A phenylalanine on a β-strand, with a helix and a short loop nearby, marks the binding site on this target, ribosome-binding factor A from Spirochaetota. The binder is a 113-residue nanobody. Every structure and binding outcome here is a computed prediction rather than a measurement.

Target sequence: MPQSNVNPRKLRLAEAILHIVQSAIIFEVEHKDIHKTTFINRVEISDDKKYAKIFVVPGSSDIAKIENEIDALNKISGFFRKKIASEVKVRVVPELKFVFDAGYIKAESVLKTLNNLNNEDNPQ

Starting nanobody: DVQLVESGGGLVQPGGSLRLSCAASESISGIIMLAWYRQGPGEQRELVAVITINGIADYADSVKGRFTISRDNAKNMVYLLMSNLRPEDTAVYYCNRHEGKPWGQGTQVTVSS

Folding the sequences together gives this model.
């Protein structure tokens, strides 16, 4: 079941922002530090709808490249805000903050470790 | 390494439809992004469609509204439904993970009267 206490308008806005940003990264963004494979896992909208936190799963596992990518995404947030303004009917487009999705990355690392152990236990 | 094998290509008349299939050798349920690419004669390979692990699909402008990507995690299949085909859609079509290597052999789609 959907969460009953979730604001439907915030949820719809978060989904729209996620889709618009993800699509732009895949098809439109041309930046040396932003990978086309970068995945937007979720978007959190503040209660006053002034801020949107965008959780990024980077396309690289290199820590230095991850930090550069997050910085680059934040530096071009105006590009994303223009796209949101053109595609979503809101009075004020939220300020965007791209952050590293540490929770998702931890889960991926755990799964990779378990797969490696299974391969070593069954090497043949 | 997941191996992805494309099929379903063929010769079709303009305005026609075709469904491409992509069979995976392993589970695709954990793959964050799956995509179809195409390469026309003398052209560079281009991204045509992508579908994320969250089910979000998007398309190159040239095919938007005509093509539909889907994934069936239970069957380990990725599909590309192509409708209202045009001669410009003639290409070898490839399925892969986004960032994936190596490329498969692809499946030829030819749109010709």
């Amino acid at each position: 079941m959907p969460q009953s206490n979730v604001n439907p308008r915030k949820l719809r806005l978060a989904e729209a922002i996620l889709h618009i940003v993800q699509s732009a990264i895949i098809f439109e963004v041309e930046h040396k530090d932003i990978h086309k494979t970068t995945f937007i896992n979720r978007v959190e909208i503040s209660d006053d709808k002034k801020y949107a936190k965008i959780f990024v799963v980077p396309g690289s596992s290199d820590i230095a490249k991850i930090e550069n990518e997050i910085d680059a995404l934040n530096k071009i947030s105006g590009f994303f805000r223009k796209k949101i303004a053109s595609e979503v009917k809101v009075r004020v487009v939220p300020e965007l903050k791209f952050v590293f999705d540490a929770g998702y990355i931890k889960a991926e690392s755990v799964l990779k470790t378990l797969n490696n152990l299974n391969n070593e236990d069954n090497p043949q | 390494d997941v191996q992805l094998v494309e099929s379903g290509g063929g010769l079709v008349q303009p305005g026609g439809s075709l469904r491409l299939s992509c069979a995976a050798s392993e589970s695709i349920s954990g793959i964050i992004m799956l995509a179809w690419y195409r390469q026309g004669p003398g052209e560079q390979r281009e991204l045509v469609a992508v579908i994320t692990i969250n089910g979000i699909a998007d398309y190159a402008d040239s095919v938007k509204g005509r093509f539909t990507i889907s994934r069936d995690n239970a069957k380990n299949m990725v599909y590309l439904l192509m409708s209202n085909l045009r001669p410009e859609d003639t290409a070898v079509y490839y399925c892969n993970r986004h960032e994936g290597k190596p490329w498969g052999q692809g499946t030829q789609v030819t749109v010709s009267s």

Numbering is sequential along each chain and follows no antibody scheme. On the target, the site comprises helical Leu18, His19, Gln22, Ser23, Ile26, Phe27 and Tyr104, loop residues Lys36 to Thr38, and strand residues Phe39 to Asn41. Each step makes one or more swaps in the reference, the best nanobody so far.

## Step 1: position 52

Leucine goes in place of CDR2 Thr52, which rests against target Phe39. Under this swap, the interface is predicted to become much weaker. No reliable binding arrangement emerges. The larger, nonpolar leucine may not fit where threonine sits.

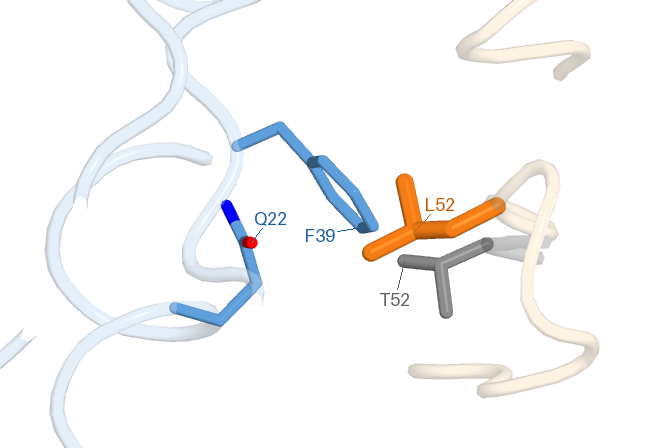
Leucine in place of Thr52 beside target Gln22 and Phe39, with the old side chain gray, the new one orange and target residues blue. Dashes in these pictures mark polar contacts in a single prediction; the text follows the consensus of the predictions, so the two can differ.

## Step 2: positions 32 and 50

The swaps are lysine in place of CDR1 Ile32, which contacts target Phe39 and Tyr104, and tryptophan in place of CDR2 Val50, which contacts target Ile26 and Phe27. With both, the complex is expected to be far less stable. The binder's placement becomes uncertain. Charge against aromatic rings or bulk against the helix could each be responsible.

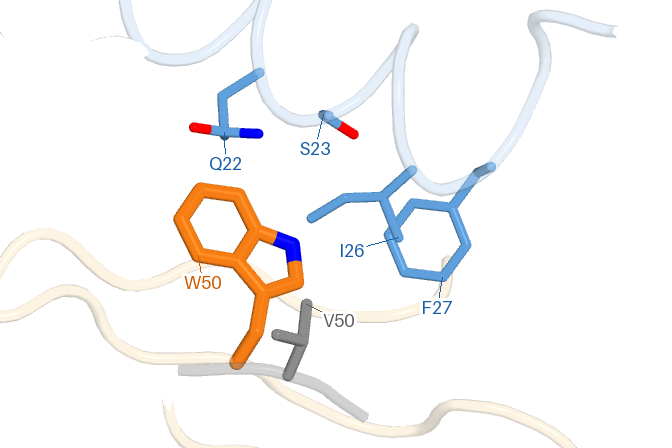
Tryptophan in place of Val50, with target Gln22, Ser23, Ile26 and Phe27.

## Step 3: position 59

Isoleucine goes in place of CDR2 Tyr59, which only grazes target Phe27. In predicted binding, this is a large setback from the reference. The model finds no convincing complex. So faint a contact does not explain the loss; the ring may instead support the nanobody's own structure.

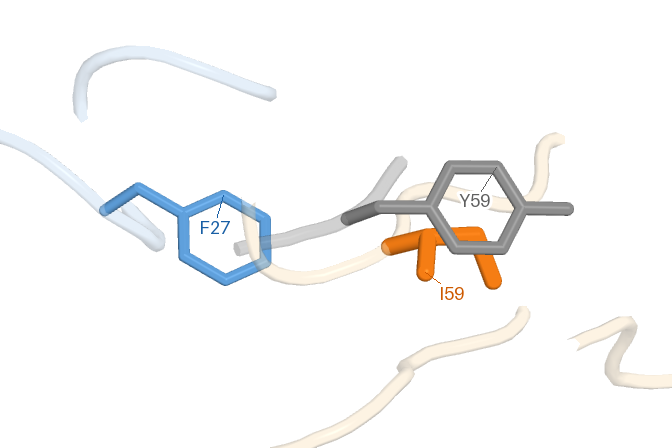
Isoleucine in place of Tyr59, with target Phe27.

## Step 4: positions 32 and 52

This step puts asparagine in place of Ile32 and arginine in place of Thr52. Both old residues touch target Phe39, and Ile32 also meets Tyr104. The modelled interface becomes much weaker, with no dependable orientation. An amide and a long, charged side chain plausibly suit this aromatic patch poorly, though their effects cannot be separated.

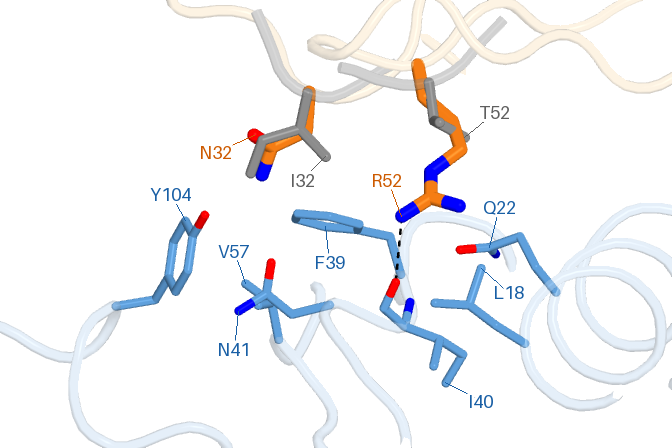
Asparagine in place of Ile32 and arginine in place of Thr52, with target residues including Gln22, Phe39 and Tyr104.

## Step 5: positions 32, 98 and 99

Leucine goes in place of Ile32, by target Phe39 and Tyr104, while CDR3 takes methionine in place of His98 and histidine in place of Glu99. Both CDR3 residues touch target Thr37, and His98 hydrogen-bonds to the Lys36 backbone. Assuming the binder acquires all three, the complex is predicted to be less stable.

Leu32 adds target Val57, Met98 adds Ile26 and His99 adds Lys36. However, the backbone bond disappears, and binder Asp58 stops packing against target Ser23. The added contacts apparently do not compensate.

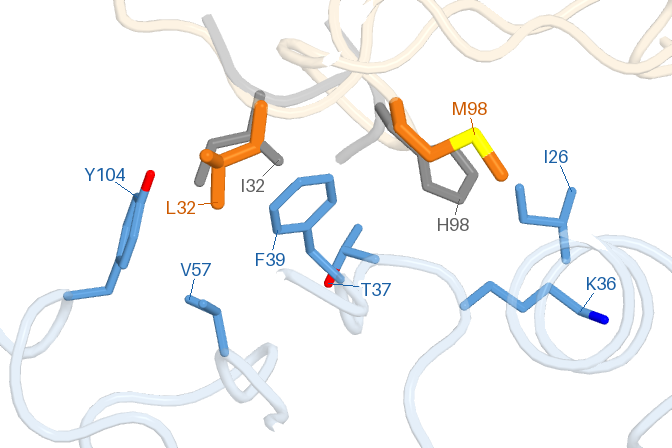
Leucine in place of Ile32 and methionine in place of His98, with target Ile26, Lys36, Thr37, Phe39, Val57 and Tyr104.

## Step 6: positions 32, 53 and 99

The swaps are tryptophan in place of Ile32, leucine in place of CDR2 Ile53 and serine in place of Glu99. Both isoleucines lie against target Phe39, and Glu99 against Thr37. Computed binding falls far behind the reference, and no trustworthy complex results. Crowding around Phe39 is one possible cause.

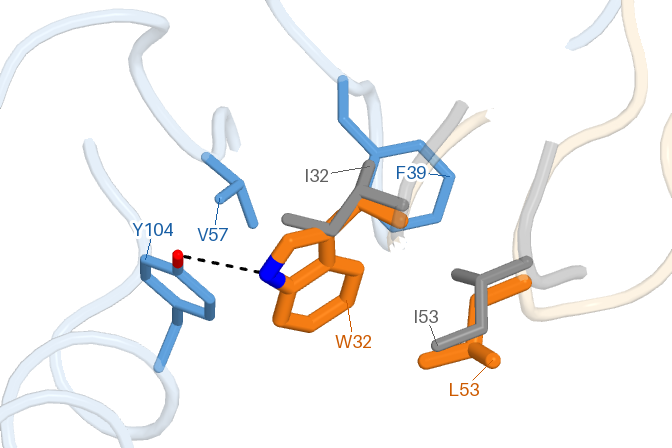
Tryptophan in place of Ile32 and leucine in place of Ile53, with target Phe39, Val57 and Tyr104.

## Step 7: positions 50, 52 and 54

CDR2 takes alanine in place of Val50, lysine in place of Thr52 and aspartate in place of Asn54. Val50 contacts target Ile26 and Phe27, Thr52 contacts Phe39, and Asn54 brushes Phe39 to Asn41. Under these swaps, the interface is predicted to weaken sharply. The binding mode is unresolved. Reduced nonpolar surface and new charges near Phe39 may both contribute.

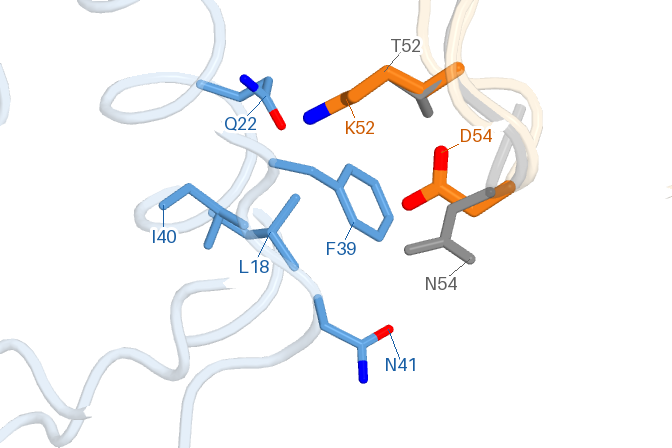
Lysine in place of Thr52 and aspartate in place of Asn54, overlaid on the earlier design's pose, with target residues including Phe39, Ile40 and Asn41.

## Step 8: positions 33 and 57

Glutamine goes in place of CDR1 Met33, which contacts target Ile26 and Phe39, and glycine in place of CDR2 Ala57, which skims target His19. With these swaps, the complex is predicted to be far more stable, and this design becomes the reference.

Gln33 lies against target Thr37 and hydrogen-bonds to the Thr37 and Thr38 backbone, while Gly57 still only skims His19. Binder Asp58 and His98 gain contact with target Ile26, and Asp58 loses its hydrogen bond to Ser23. The amide may anchor the loop and glycine may let CDR2 settle, but neither swap is tested alone.

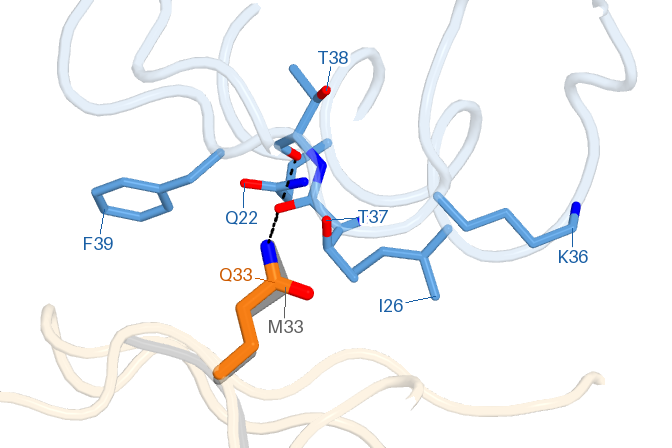
Glutamine in place of Met33, with target residues including Ile26, Thr37, Thr38 and Phe39.

## Step 9: position 58

Glutamate goes in place of CDR2 Asp58, which now hydrogen-bonds to target His19 and touches Ser23 and Ile26. In predicted binding, this is an improvement, and it is carried forward. Glu58 keeps those interactions and adds packing against His19 and Gln22. Its extra methylene probably lets it cover more of the helix.

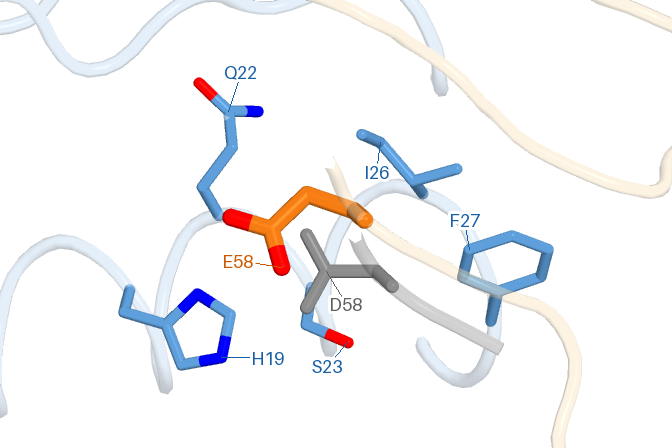
Glutamate in place of Asp58, with target His19, Gln22, Ser23, Ile26 and Phe27.

## Step 10: positions 53 and 59

The swaps are lysine in place of Ile53, which contacts target Phe39, and methionine in place of Tyr59, at the edge of Phe27. The interface is expected to become weaker. Lys53 leaves Phe39 and scarcely reaches target Tyr104, while Met59 remains peripheral. Lost nonpolar packing, the missing ring at 59, or both may be the cause.

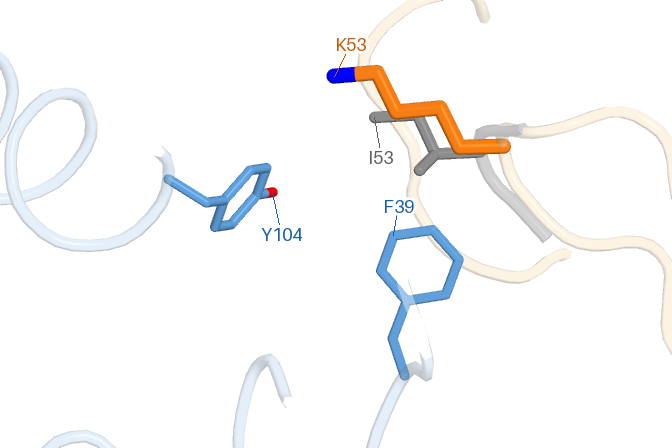
Lysine in place of Ile53, with target Phe39 and Tyr104.

## Step 11: positions 32, 53 and 98

This step puts methionine in place of Ile32 and tryptophan in place of Ile53, both at target Phe39, and leucine in place of His98, which touches target Ile26, Lys36 and Thr37. The resulting complex is predicted to be far less stable.

Met32 keeps Phe39, but Trp53 shifts to target Tyr104 and Leu98 loses Ile26. Binder Glu99 gains target Lys36, while Gln33 loses its bond to the Thr37 backbone. Reshaping the cluster around Phe39 may disturb the neighboring loop contacts.

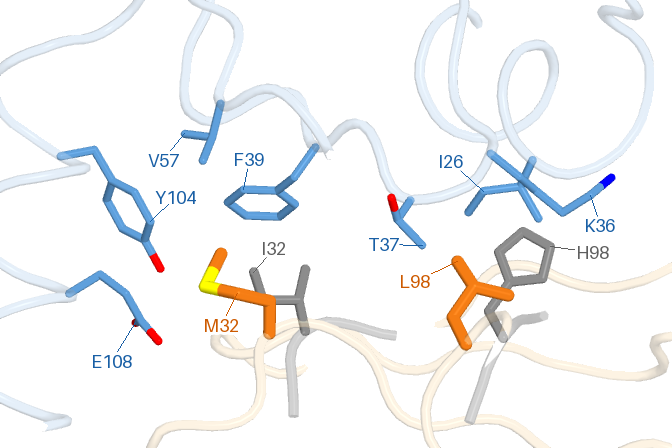
Methionine in place of Ile32 and leucine in place of His98, with target residues including Ile26, Lys36, Thr37 and Phe39.

## Step 12: positions 50, 53 and 58

The swaps are isoleucine in place of Val50, at target Ile26; methionine in place of Ile53, at Phe39; and threonine in place of Glu58, which spans His19 to Ile26. For predicted binding, this is a large step backward.

Ile50 keeps Ile26, but Met53 trades Phe39 for Tyr104, Thr58 loses His19 and Gln22, and binder His98 loses Ile26. Thinner coverage of both helix and strand probably accounts for the decline.

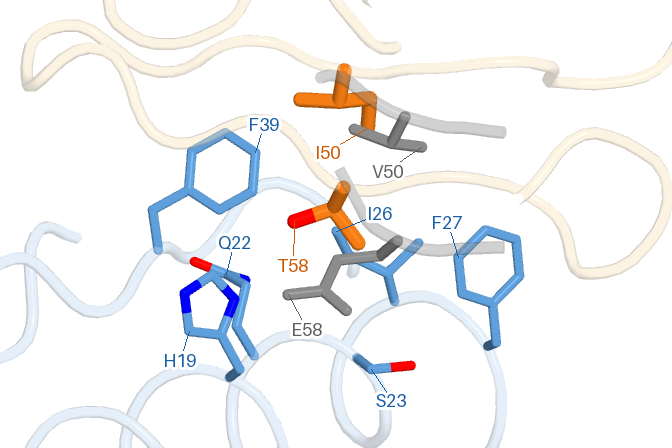
Isoleucine in place of Val50 and threonine in place of Glu58, with target residues including His19, Gln22, Ser23 and Ile26.

## Step 13: position 98

Leucine alone goes in place of His98, which contacts target Ile26, Lys36 and Thr37. The modelled interface is neither appreciably stronger nor weaker, so histidine stays. Leu98 loses Ile26, while binder Glu99 gains Lys36. Histidine thus seems dispensable here, and the loss in step 11 more likely involves positions 32 or 53.

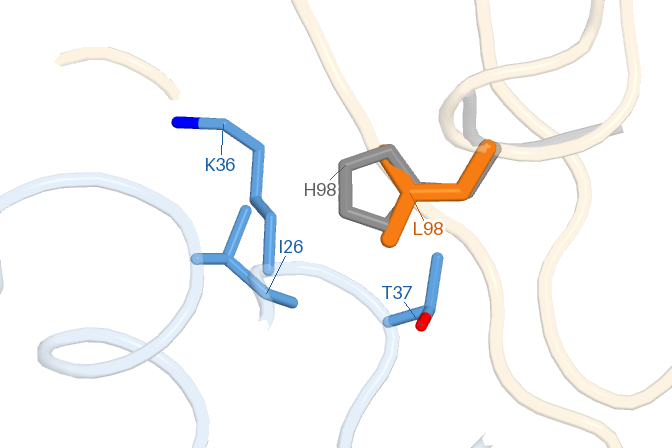
Leucine in place of His98, with target Ile26, Lys36 and Thr37.

## Step 14: positions 54 and 59

Threonine goes in place of Asn54, which now touches target Phe39 and hydrogen-bonds to the backbone and side chain of Asn41. Alanine goes in place of Tyr59, which grazes Phe27. With both, the complex is expected to be less stable.

Thr54 keeps Phe39 but loses the Asn41 bonds, perhaps for lack of reach. Binder Ile56 gains target Leu18, and Glu99 loses Thr37. Ala59 still grazes Phe27, though removing the ring may also contribute.

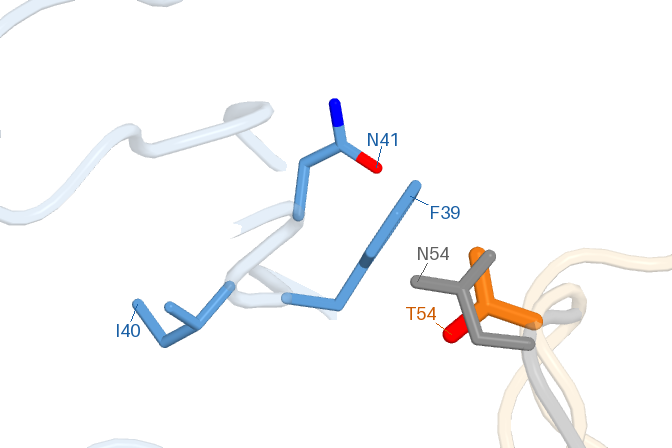
Threonine in place of Asn54, with target Phe39, Ile40 and Asn41.

## Step 15: positions 55, 58 and 100

Phenylalanine goes in place of Glu58, which hydrogen-bonds to target His19 and lies along the helix. Asparagine in place of CDR2 Gly55 and alanine in place of CDR3 Gly100 alter residues without lasting target contacts. In predicted binding, the set is an improvement and becomes the reference.

Phe58 covers target His19, Gln22, Ser23 and Ile26. Its side chain cannot keep the hydrogen bond, but the binder's Gly57 backbone now bonds to His19. Asn55 and Ala100 stay clear of the target. A broad ring plausibly suits this helix face, although the other swaps could help by shaping their loops.

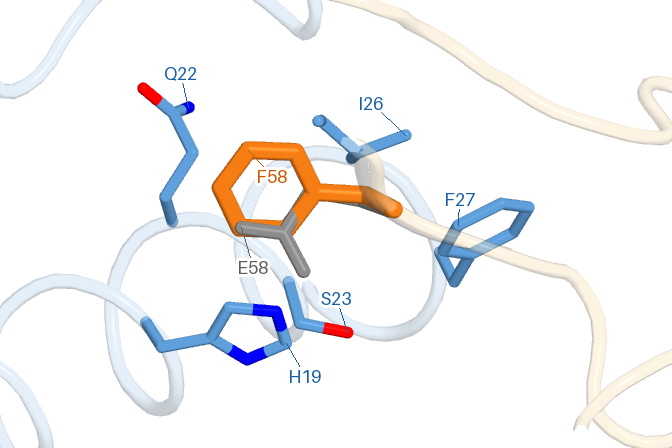
Phenylalanine in place of Glu58, with target His19, Gln22, Ser23, Ile26 and Phe27.

## Step 16: position 33

Phenylalanine goes in place of Gln33, which touches target Thr37 and hydrogen-bonds to its backbone. The interface is predicted to remain about as strong, and glutamine stays. Phe33 contacts target Gln22, Thr37, Thr38 and Phe39, while binder Asn54 loses Phe39 and His98 loses Ile26 and Lys36. Broader packing appears to offset these losses and the missing bond.

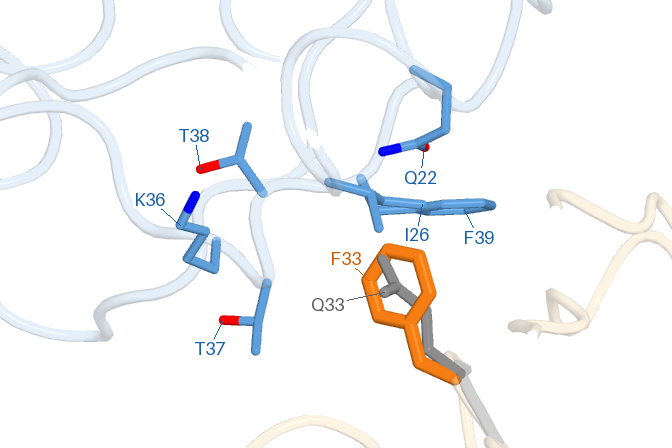
Phenylalanine in place of Gln33, with target residues including Gln22, Thr37, Thr38 and Phe39.

## Step 17: position 59

Phenylalanine goes in place of Tyr59, which lightly touches target Phe27. The complex is expected to be about as stable as before, so tyrosine stays. Phe59 makes the same faint contact. Given the poorer results with nonaromatic residues here, the ring seems to matter more than the hydroxyl.

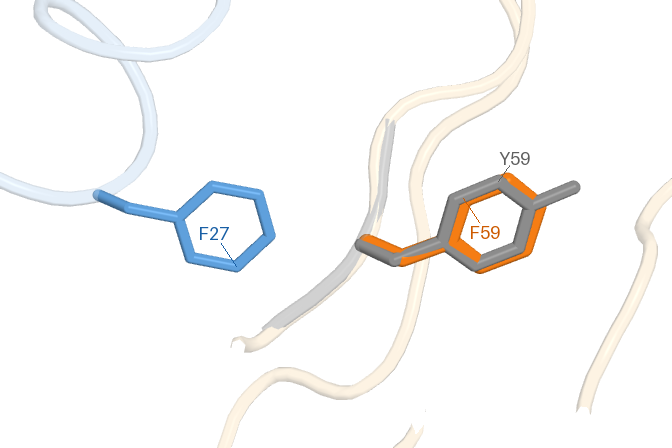
Phenylalanine in place of Tyr59, with target Phe27.

## The final design and what the target favors

The best design comes from step 15 and carries Gln33, Asn55, Gly57, Phe58 and Ala100. It is predicted to bind far better than the starting nanobody, through a confidently modelled interface.

Final nanobody: DVQLVESGGGLVQPGGSLRLSCAASESISGIIQLAWYRQGPGEQRELVAVITINNIGFYADSVKGRFTISRDNAKNMVYLLMSNLRPEDTAVYYCNRHEAKPWGQGTQVTVSS

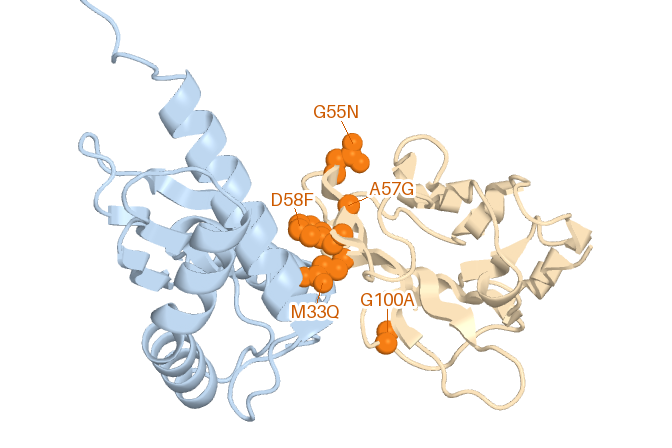
The whole final complex, with the target pale blue, the binder pale orange and side chains that differ from the start as orange spheres.

The predictions favor compact, branched side chains around target Phe39, supplied by binder Ile32, Thr52 and Ile53, with Asn54 bonding to target Asn41. Along the target helix, they favor a long or aromatic residue at binder position 58, with the Gly57 backbone meeting target His19 and binder Val50 and Leu47 covering Ile26 and Phe27, respectively. Facing the target loop, glutamine and phenylalanine serve about equally at binder position 33, as do histidine and leucine at 98.

The predictions disfavor added bulk or charge at binder positions 32, 52 and 53, a short side chain at 58, and loss of the amide at 54, though much of that evidence comes from combined swaps. They also favor keeping an aromatic ring at 59, however little it touches the target.